The target was a transcriptional repressor from unclassified candidate division NC10.

Target sequence: MKSGKGSRQPSAGGPPGRELAELLRAHRFRLTSQRAAVYRAVCELGHASPRQIHEIVRQTHPMLSLNTVYATLETLARVGQILRLTGLEGSLLFEAASPIHHHFHCFSCRRVLDIQDPTLDEIPLPASTRGQLTVTRRRVEFYGHCPRCRRHLGSAAPKKEVPPALLRRGKARGKGSSPPGVRRTRSGPRRA

Starting minibinder sequence: DESFKDFLNNEDFADLFSDEFKEALKKLFKKYYELQEQASKESRRKQDKFDQYMYLFIRVIMELKESGGDAEEKKKEAKAKMKKYLDELKEYLQ

Predicted complex (target, then binder):
């Protein structure tokens, strides 16, 4: 029977990686190299399924199981570092917690594109909710076919009308990419 | 592949599952791997459903651990949720 583990109080403010460690400890979890690698994979992928995350993390942790990825994702979601979301047809996706943004879902390739637009951030509350409600997030979900996939639906030739905001993705160069917001999210219905 | 076998052999979960439940889940894993070789929209939907339910199974187990794990009422609730999710997944993969 062992004990003697005194409680460790989280430190406020500190290096960014330390903040994750303190959040995990506050929820009785420890930061491990596996958990850090999973978190980094979510950040790198933007909108990621557990399988995509597993493929990335295996490059540095070859024995890591997909089951451990699922458990780690739940841990990170519980401490608020990542968000679950539902992609098309209920697919399970994750994204890093980040500032307000919106999504476009392509039915064809199943990609999720981030949209940042202050007009969408400010959609008025319905009159039925006016009063004492506190709104902490607005999220508009768009569905359709991205410009690349549109070229294959009913046309033999590629269309040249590709809005830059819908095609801009994590391929950064120089920085931070053009759209403000680099957050990527995918959502899945919880139909279980 | 062997990642899903680790779910079945996890010592934290071993006592929650009947042999019948384990066999049913093994059959679903086999079907899931077969679906990975298909490039259809329907097979992709079934794979996505499998991923969703695997995550739900993990959540049930983590919730049980947080509630003290040994309370018979909480174990009964967890087993019921697991069976419900398994049955729903079987239907979707039919």

All structures and outcomes below were computed with a structural model, so they are plausible predictions that no measurement has confirmed.

The first candidate carried E63D, shortening a glutamate in binder helix 4 that only grazed the target's Arg78. Predicted binding was stronger, and this became the parent sequence, the design on which further mutations were made. Asp63 formed a salt bridge with Arg78, and the binder's Met62 now packed against that arginine too. In this background, the shorter acid may have held Arg78 more favorably.

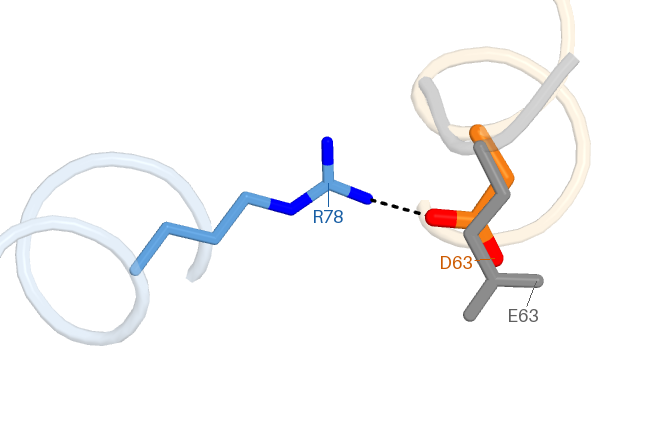
E63D beside target Arg78, with the old binder overlaid on the new pose; old side chains are gray, new ones orange and target residues blue. In every panel, a dashed line is a polar contact in that particular model; the text goes by what most predictions agree on, which may be fewer bonds.

K41A, Q47L and D51E came together in helix 4. Lys41 had no lasting target contact, Gln47 brushed the target's Arg51, and Asp51 hydrogen-bonded to its Tyr70. The combination was predicted to be beneficial and became the parent sequence. Ala41 stayed clear, while Leu47 packed against Arg51 and made a backbone hydrogen bond to it. Glu51 lay against target Pro50, Arg51 and Tyr70, engaging the arginine's backbone with a hydrogen bond and its side chain with a salt bridge. New salt bridges also joined binder Arg44 to target Glu89 and binder Asp48 to target Arg51. A closer fit around Arg51 probably helped, though no single mutation could be credited.

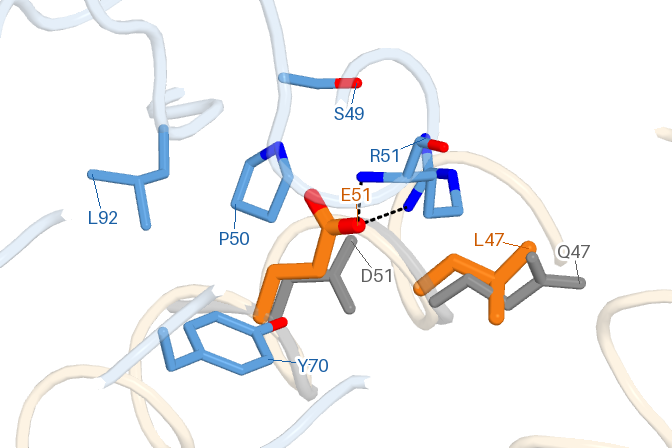
D51E and Q47L near target Pro50, Arg51 and Tyr70.

R59Y replaced a helix 4 arginine that rested on the target's Glu74 and formed a salt bridge with it. Predicted binding was far weaker, so the parent sequence stayed. No reliable bound arrangement emerged. Tyrosine carries no positive charge, and its rigid ring likely made a poor partner for the glutamate.

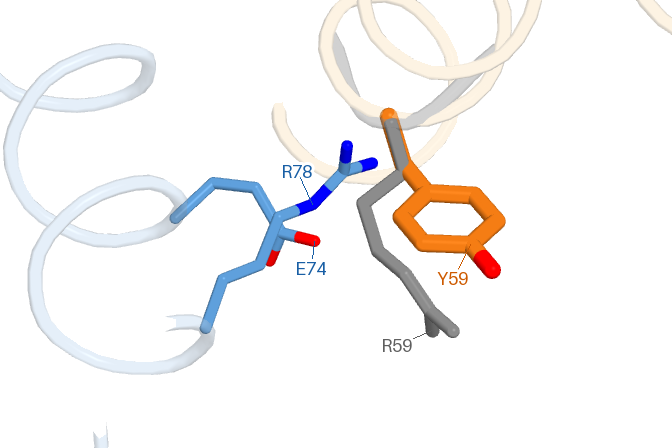
R59Y overlaid on the parent's pose, with target Glu74 and Arg78.

The next candidate combined E51M, I58W and R59Y. Glu51 had contacted target Pro50, Arg51 and Tyr70, Ile58 had sat against Tyr70 and Ala71 on a target helix, and Arg59 had paired with target Glu74. The set was predicted to be strongly deleterious and was dropped. The binder could not be placed with confidence. Since R59Y alone had done as much, the result said little about the other mutations.

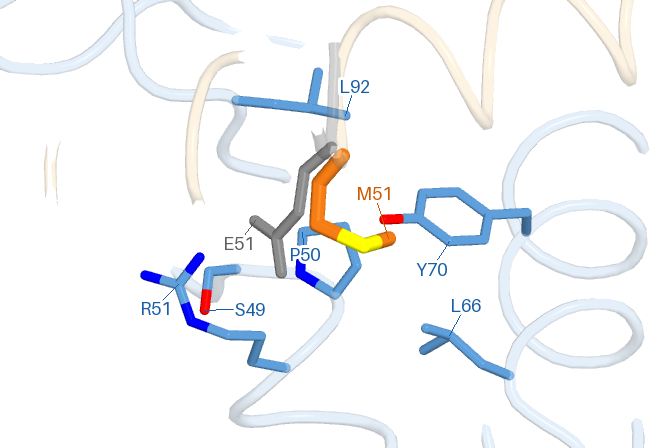
E51M overlaid on the parent's pose, with target Pro50, Arg51 and Tyr70.

F7Q, D48S and E51F altered Phe7 in helix 1, which lay against target Asn67, along with Asp48 and Glu51, the acids paired with target Arg51. Asp48 also touched target Ser91. Predicted binding was much weaker, and the candidate was discarded. Its position on the target was uncertain, but removing both acids plausibly left Arg51 without a countercharge.

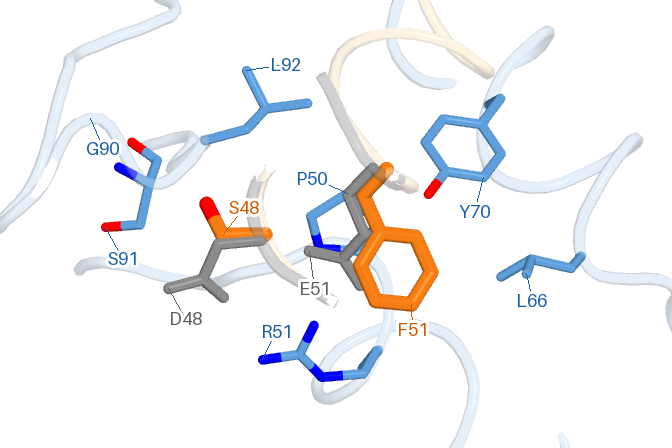
E51F and D48S overlaid on the parent's pose, with target Arg51, Tyr70 and Ser91.

D6P, E51R and R59N changed Asp6 in helix 1, hydrogen-bonded to target Ser65, and the salt-bridge partners of target Arg51 and Glu74. These mutations were predicted to be highly deleterious and were not kept. No dependable complex was modelled. Proline can disrupt a helix, the new arginine could repel the target's Arg51, and asparagine lacks the charge to pair with Glu74, so any of them might have contributed.

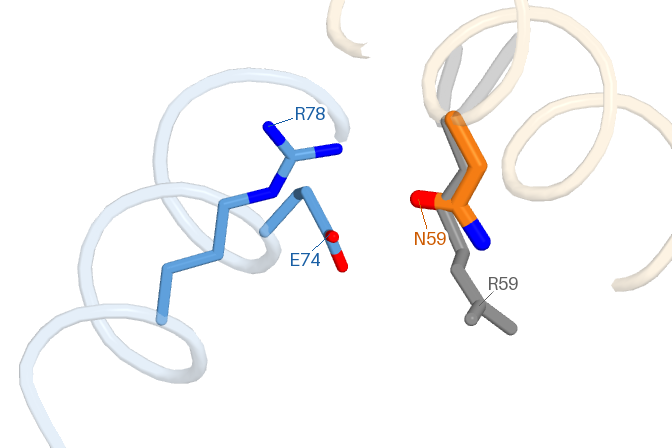
R59N overlaid on the parent's pose, with target Glu74 and Arg78.

D6E lengthened the helix 1 acid that touched and hydrogen-bonded to target Ser65. Predicted binding was about the same, and the parent sequence was retained. Glu6 kept the hydrogen bond and added another to target Thr68. Polar groups also bond well to water, which may explain why the extra contact brought no clear gain.

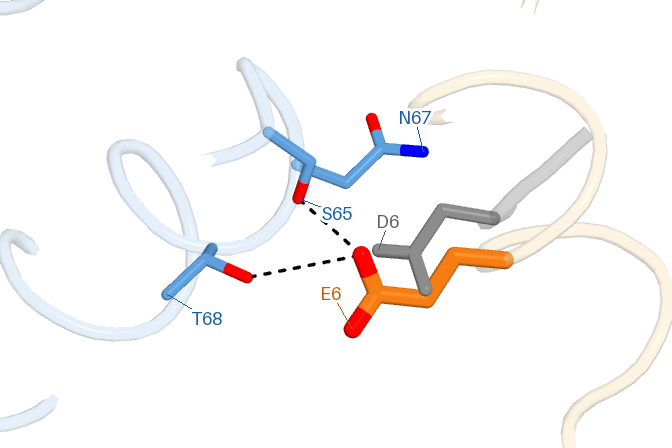
D6E with target Ser65, Asn67 and Thr68.

In helix 4, M62L replaced a methionine lying across the target's Ala71, Glu74 and Arg78. The mutation was predicted to be deleterious, so methionine remained. Leu62 packed only against Glu74. Leucine is similarly hydrophobic but shorter and branched, and it apparently could not span this stretch of target helix.

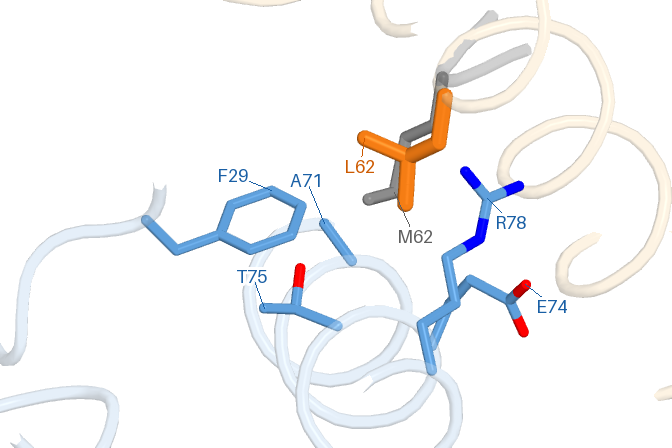
M62L with target Ala71, Glu74 and Arg78.

D63E restored the starting glutamate in place of the aspartate paired with target Arg78. It was predicted to be neutral, and Asp63 stayed. Glu63 made no lasting target contact, while binder Ser3 gained a backbone hydrogen bond to target Asn67. Aspartate's earlier advantage thus seemed to depend on context, perhaps mattering less once the contacts around target Arg51 had formed.

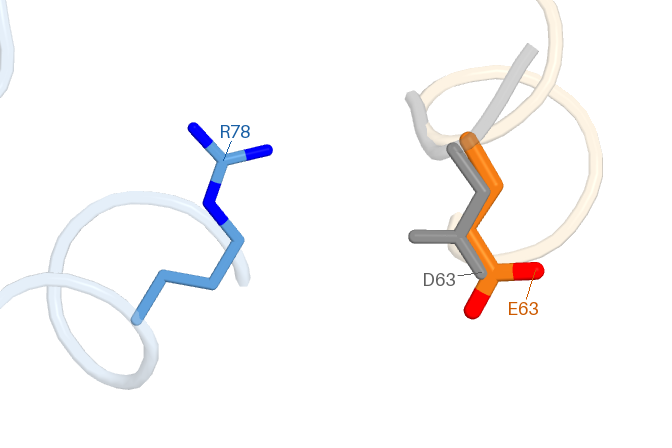
D63E beside target Arg78.

S3V, F7L and L47I followed. In helix 1, Ser3 had touched target Leu66 and hydrogen-bonded to its backbone, and Phe7 had rested on target Asn67; in helix 4, Leu47 had engaged target Arg51. Predicted binding was weaker, and the set was dropped. Val3 packed against Leu66 and Asn67 without the hydrogen bond, while Leu7 and Ile47 scarcely reached their partners. Binder Arg44 also lost its salt bridge to target Glu89. Looser packing at positions 7 and 47 was a possible cause.

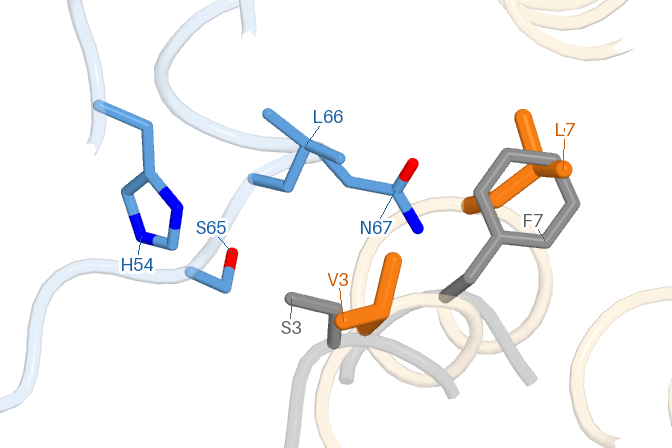
S3V and F7L with target Ser65, Leu66 and Asn67.

L47W, Y55V and I58V all lay in helix 4. Leu47 had contacted target Arg51, and Ile58 target Tyr70 and Ala71. Tyr55 had nestled among the target's Tyr70, Leu73, Glu74, Arg84, Leu92 and Phe94, hydrogen-bonding to Glu74. Far weaker predicted binding ruled the candidate out, and no trustworthy placement was found. The small valines probably left the center of the interface underfilled, although the tryptophan may also have interfered.

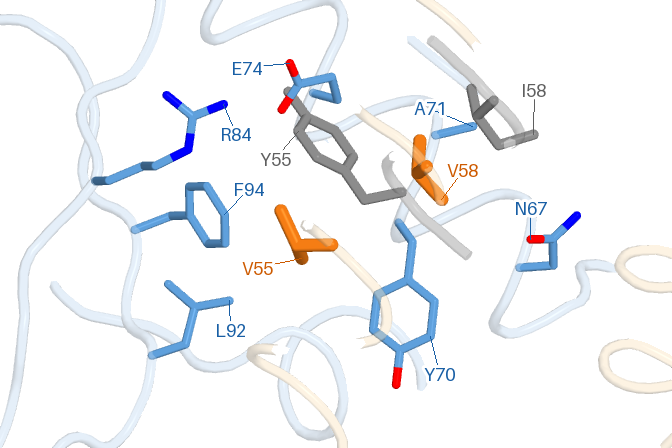
Y55V and I58V with target Tyr70, Ala71, Glu74, Leu92 and Phe94.

Another candidate joined R44H, L47W and Q52H in helix 4. Arg44 had paired with target Glu89 and lain against target Arg110 despite their like charges. Leu47 had touched target Arg51, and Gln52 had hydrogen-bonded to the backbone of target Gly90. Together the mutations were predicted to be deleterious and were set aside. His44 had no stable contact, and Trp47 and His52 only skimmed the target. The binder shifted, and despite some new contacts elsewhere, its Asp48 and Glu51 lost their salt bridges to Arg51. The rings may have fitted less well than the flexible chains they replaced.

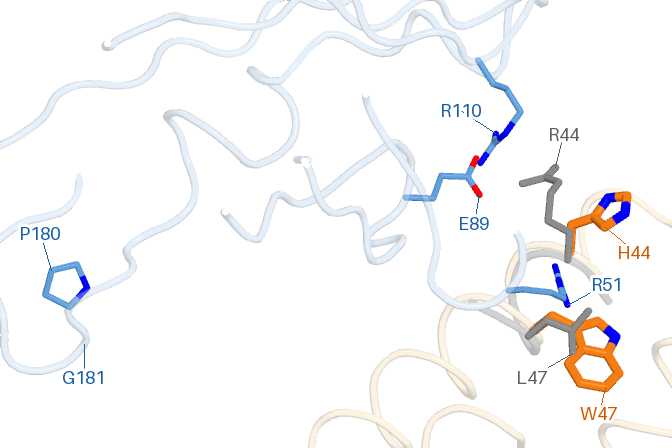
R44H and L47W with target Arg51, Glu89 and Arg110.

F7Q, E51R and M54W changed residues that had contacted the target's Asn67, its patch around Arg51, and its Tyr70, respectively. Predicted binding was much weaker, leaving the parent sequence in place. The complex was too uncertain to show new contacts. Repulsion from the target's Arg51, crowding at Tyr70 and loss of the binder's Phe7 ring were all possible reasons.

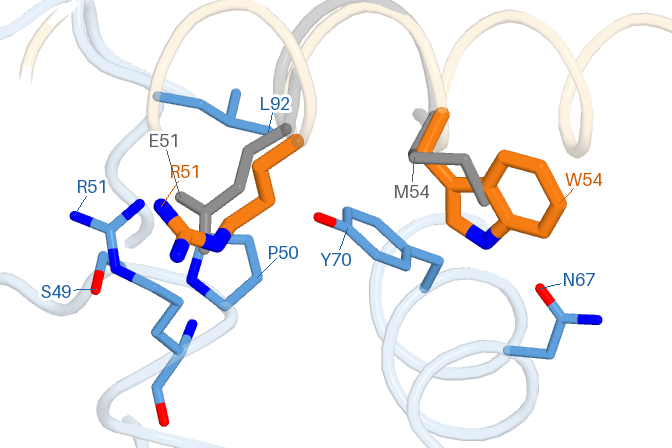
E51R and M54W overlaid on the parent's pose, with target Arg51, Asn67 and Tyr70.

R44L, D48S and M62Y replaced the salt-bridge partners of target Glu89 and Arg51, plus the methionine spanning target Ala71, Glu74 and Arg78. The candidate was predicted to be severely deleterious and was not carried forward. It had no well-defined binding position. Losing the charge pairs may have been responsible, and the tyrosine's own effect could not be separated.

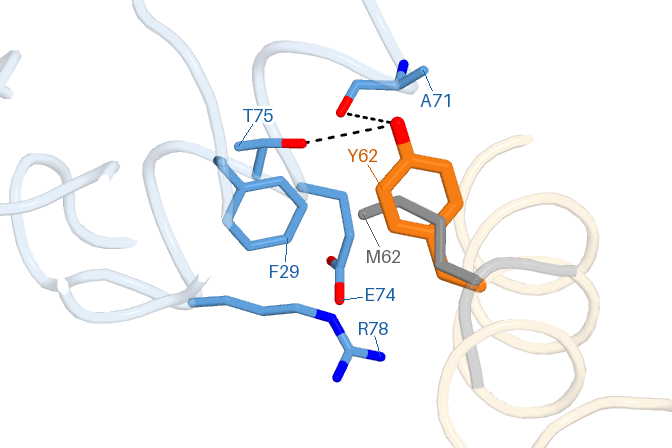
M62Y with target Ala71, Glu74 and Arg78.

M54K exchanged the helix 4 methionine resting on target Tyr70 for lysine. Predicted binding was far weaker, and Met54 was kept. Lys54 still touched Tyr70, but the binder moved: its Asp6 stopped packing against target Ser65, and its Arg44 lost the salt bridge to target Glu89. The likely problem was a charge at a hydrophobic contact, where shedding water is costly.

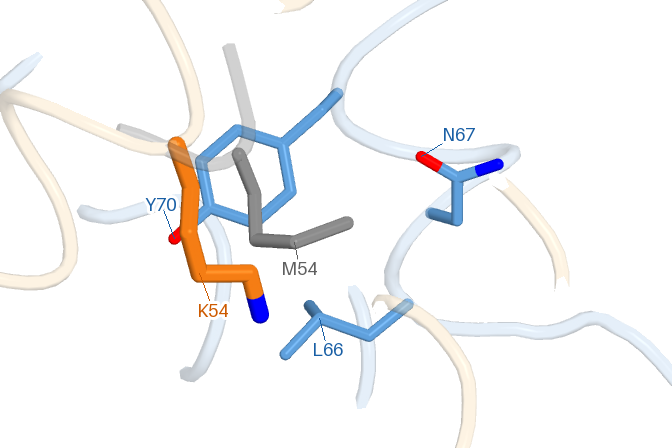
M54K with target Leu66, Asn67 and Tyr70.

D6V, R45M and Q52E affected Asp6, hydrogen-bonded to target Ser65, Arg45 in helix 4, packed against target Glu89, and Gln52, bonded to the backbone of target Gly90. The combination was predicted to be strongly deleterious and was discarded. In a shifted complex, Val6 had no persistent contact, and Met45 and Glu52 hardly met their partners. Unlike glutamine, a charged glutamate side chain cannot donate a hydrogen bond, and it may also have been repelled by Glu89, though its share of the effect was unknown.

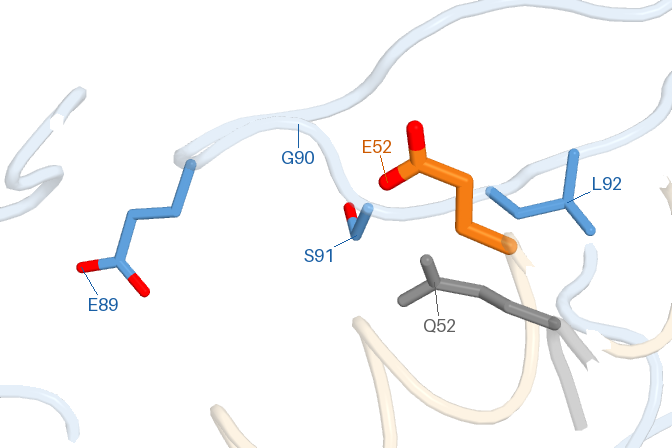
Q52E with target Glu89, Gly90, Ser91 and Leu92.

S3D, F21D and M62F fell in helices 1, 3 and 4. Ser3 had hydrogen-bonded to target Leu66, Phe21 had no regular target contact, and Met62 had covered target Ala71, Glu74 and Arg78. Predicted binding was stronger, and the candidate became the parent sequence. Asp3 only brushed target Leu64 and Ser65, Asp21 stayed off the interface, and Phe62 kept all of methionine's partners. Binder Ile58 gained contact with Glu74, while binder Tyr55 lost target Leu73. The broad phenyl ring may have covered the patch that leucine could not span, but M62F was not tested alone.

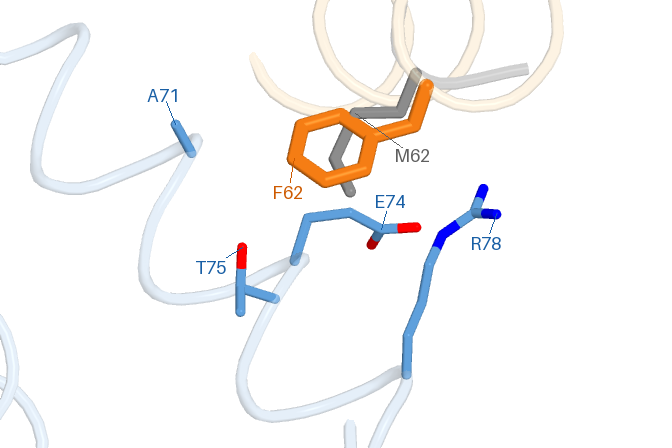
M62F with target Ala71, Glu74, Thr75 and Arg78, the old binder overlaid on the new pose.

E51T put threonine in place of the glutamate that touched target Pro50, Arg51 and Tyr70 and formed a salt bridge with Arg51. Predicted binding was essentially unchanged, so Glu51 remained. Thr51 lost the salt bridge but preserved the packing and the hydrogen bond to the arginine's backbone. The binder shifted, with its Asp48 and Gln52 gaining hydrogen bonds to target Ser49 and Leu92, respectively. A negative charge at position 51 therefore appeared dispensable, perhaps because neighbors compensated.

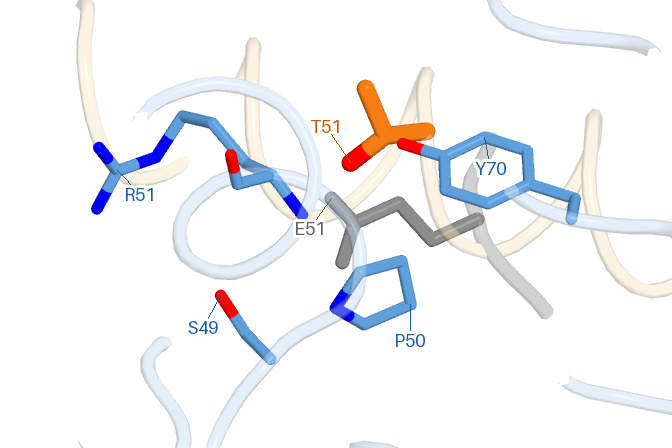
E51T with target Ser49, Pro50, Arg51 and Tyr70.

The best design overall carried S3D, F21D, K41A, Q47L, D51E, M62F and E63D. Its interface was modelled with confidence, and its predicted binding was far stronger than that of the starting design.

Final sequence: DEDFKDFLNNEDFADLFSDEDKEALKKLFKKYYELQEQASAESRRKLDKFEQYMYLFIRVIFDLKESGGDAEEKKKEAKAKMKKYLDELKEYLQ

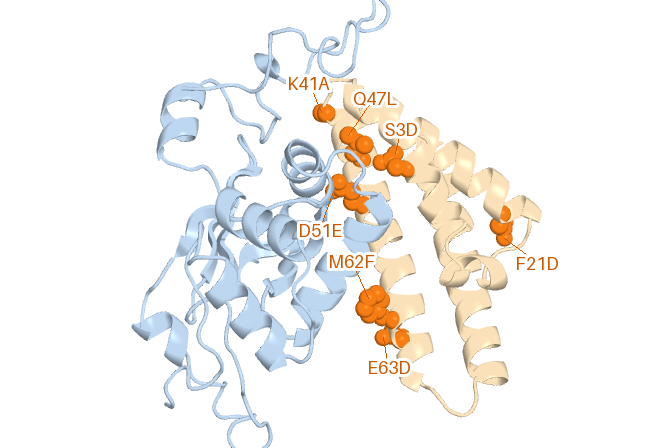
The final complex, with the target pale blue, the binder pale orange and side chains that differ from the start as orange spheres.

The predictions favored a binder whose helix 4 laid hydrophobic side chains along the target helix running through Tyr70, Ala71 and Glu74. Binder Met54, Tyr55 and Ile58 formed the center, with a long or broad nonpolar residue, methionine or phenylalanine, at position 62. Complementary charges surrounded them: Arg59 beside target Glu74, Asp48 facing target Arg51, and Asp63 and Glu66 facing target Arg78, although the Asp63 bridge was not always needed. The favored designs also had Leu47 against target Arg51, a residue at position 51 able both to pack and to hydrogen-bond to that arginine's backbone, Gln52 at target Gly90, and Phe7 against target Asn67.

The clearest binder substitutions to avoid, each predicted to be deleterious alone, were lysine at 54, tyrosine at 59 and leucine at 62. With less certainty, because the mutations came in groups, the predictions also disfavored shrinking Tyr55 and Ile58, placing arginine or a large hydrophobic residue at 51, and replacing Phe7, Arg44, Leu47, Asp48 or Gln52.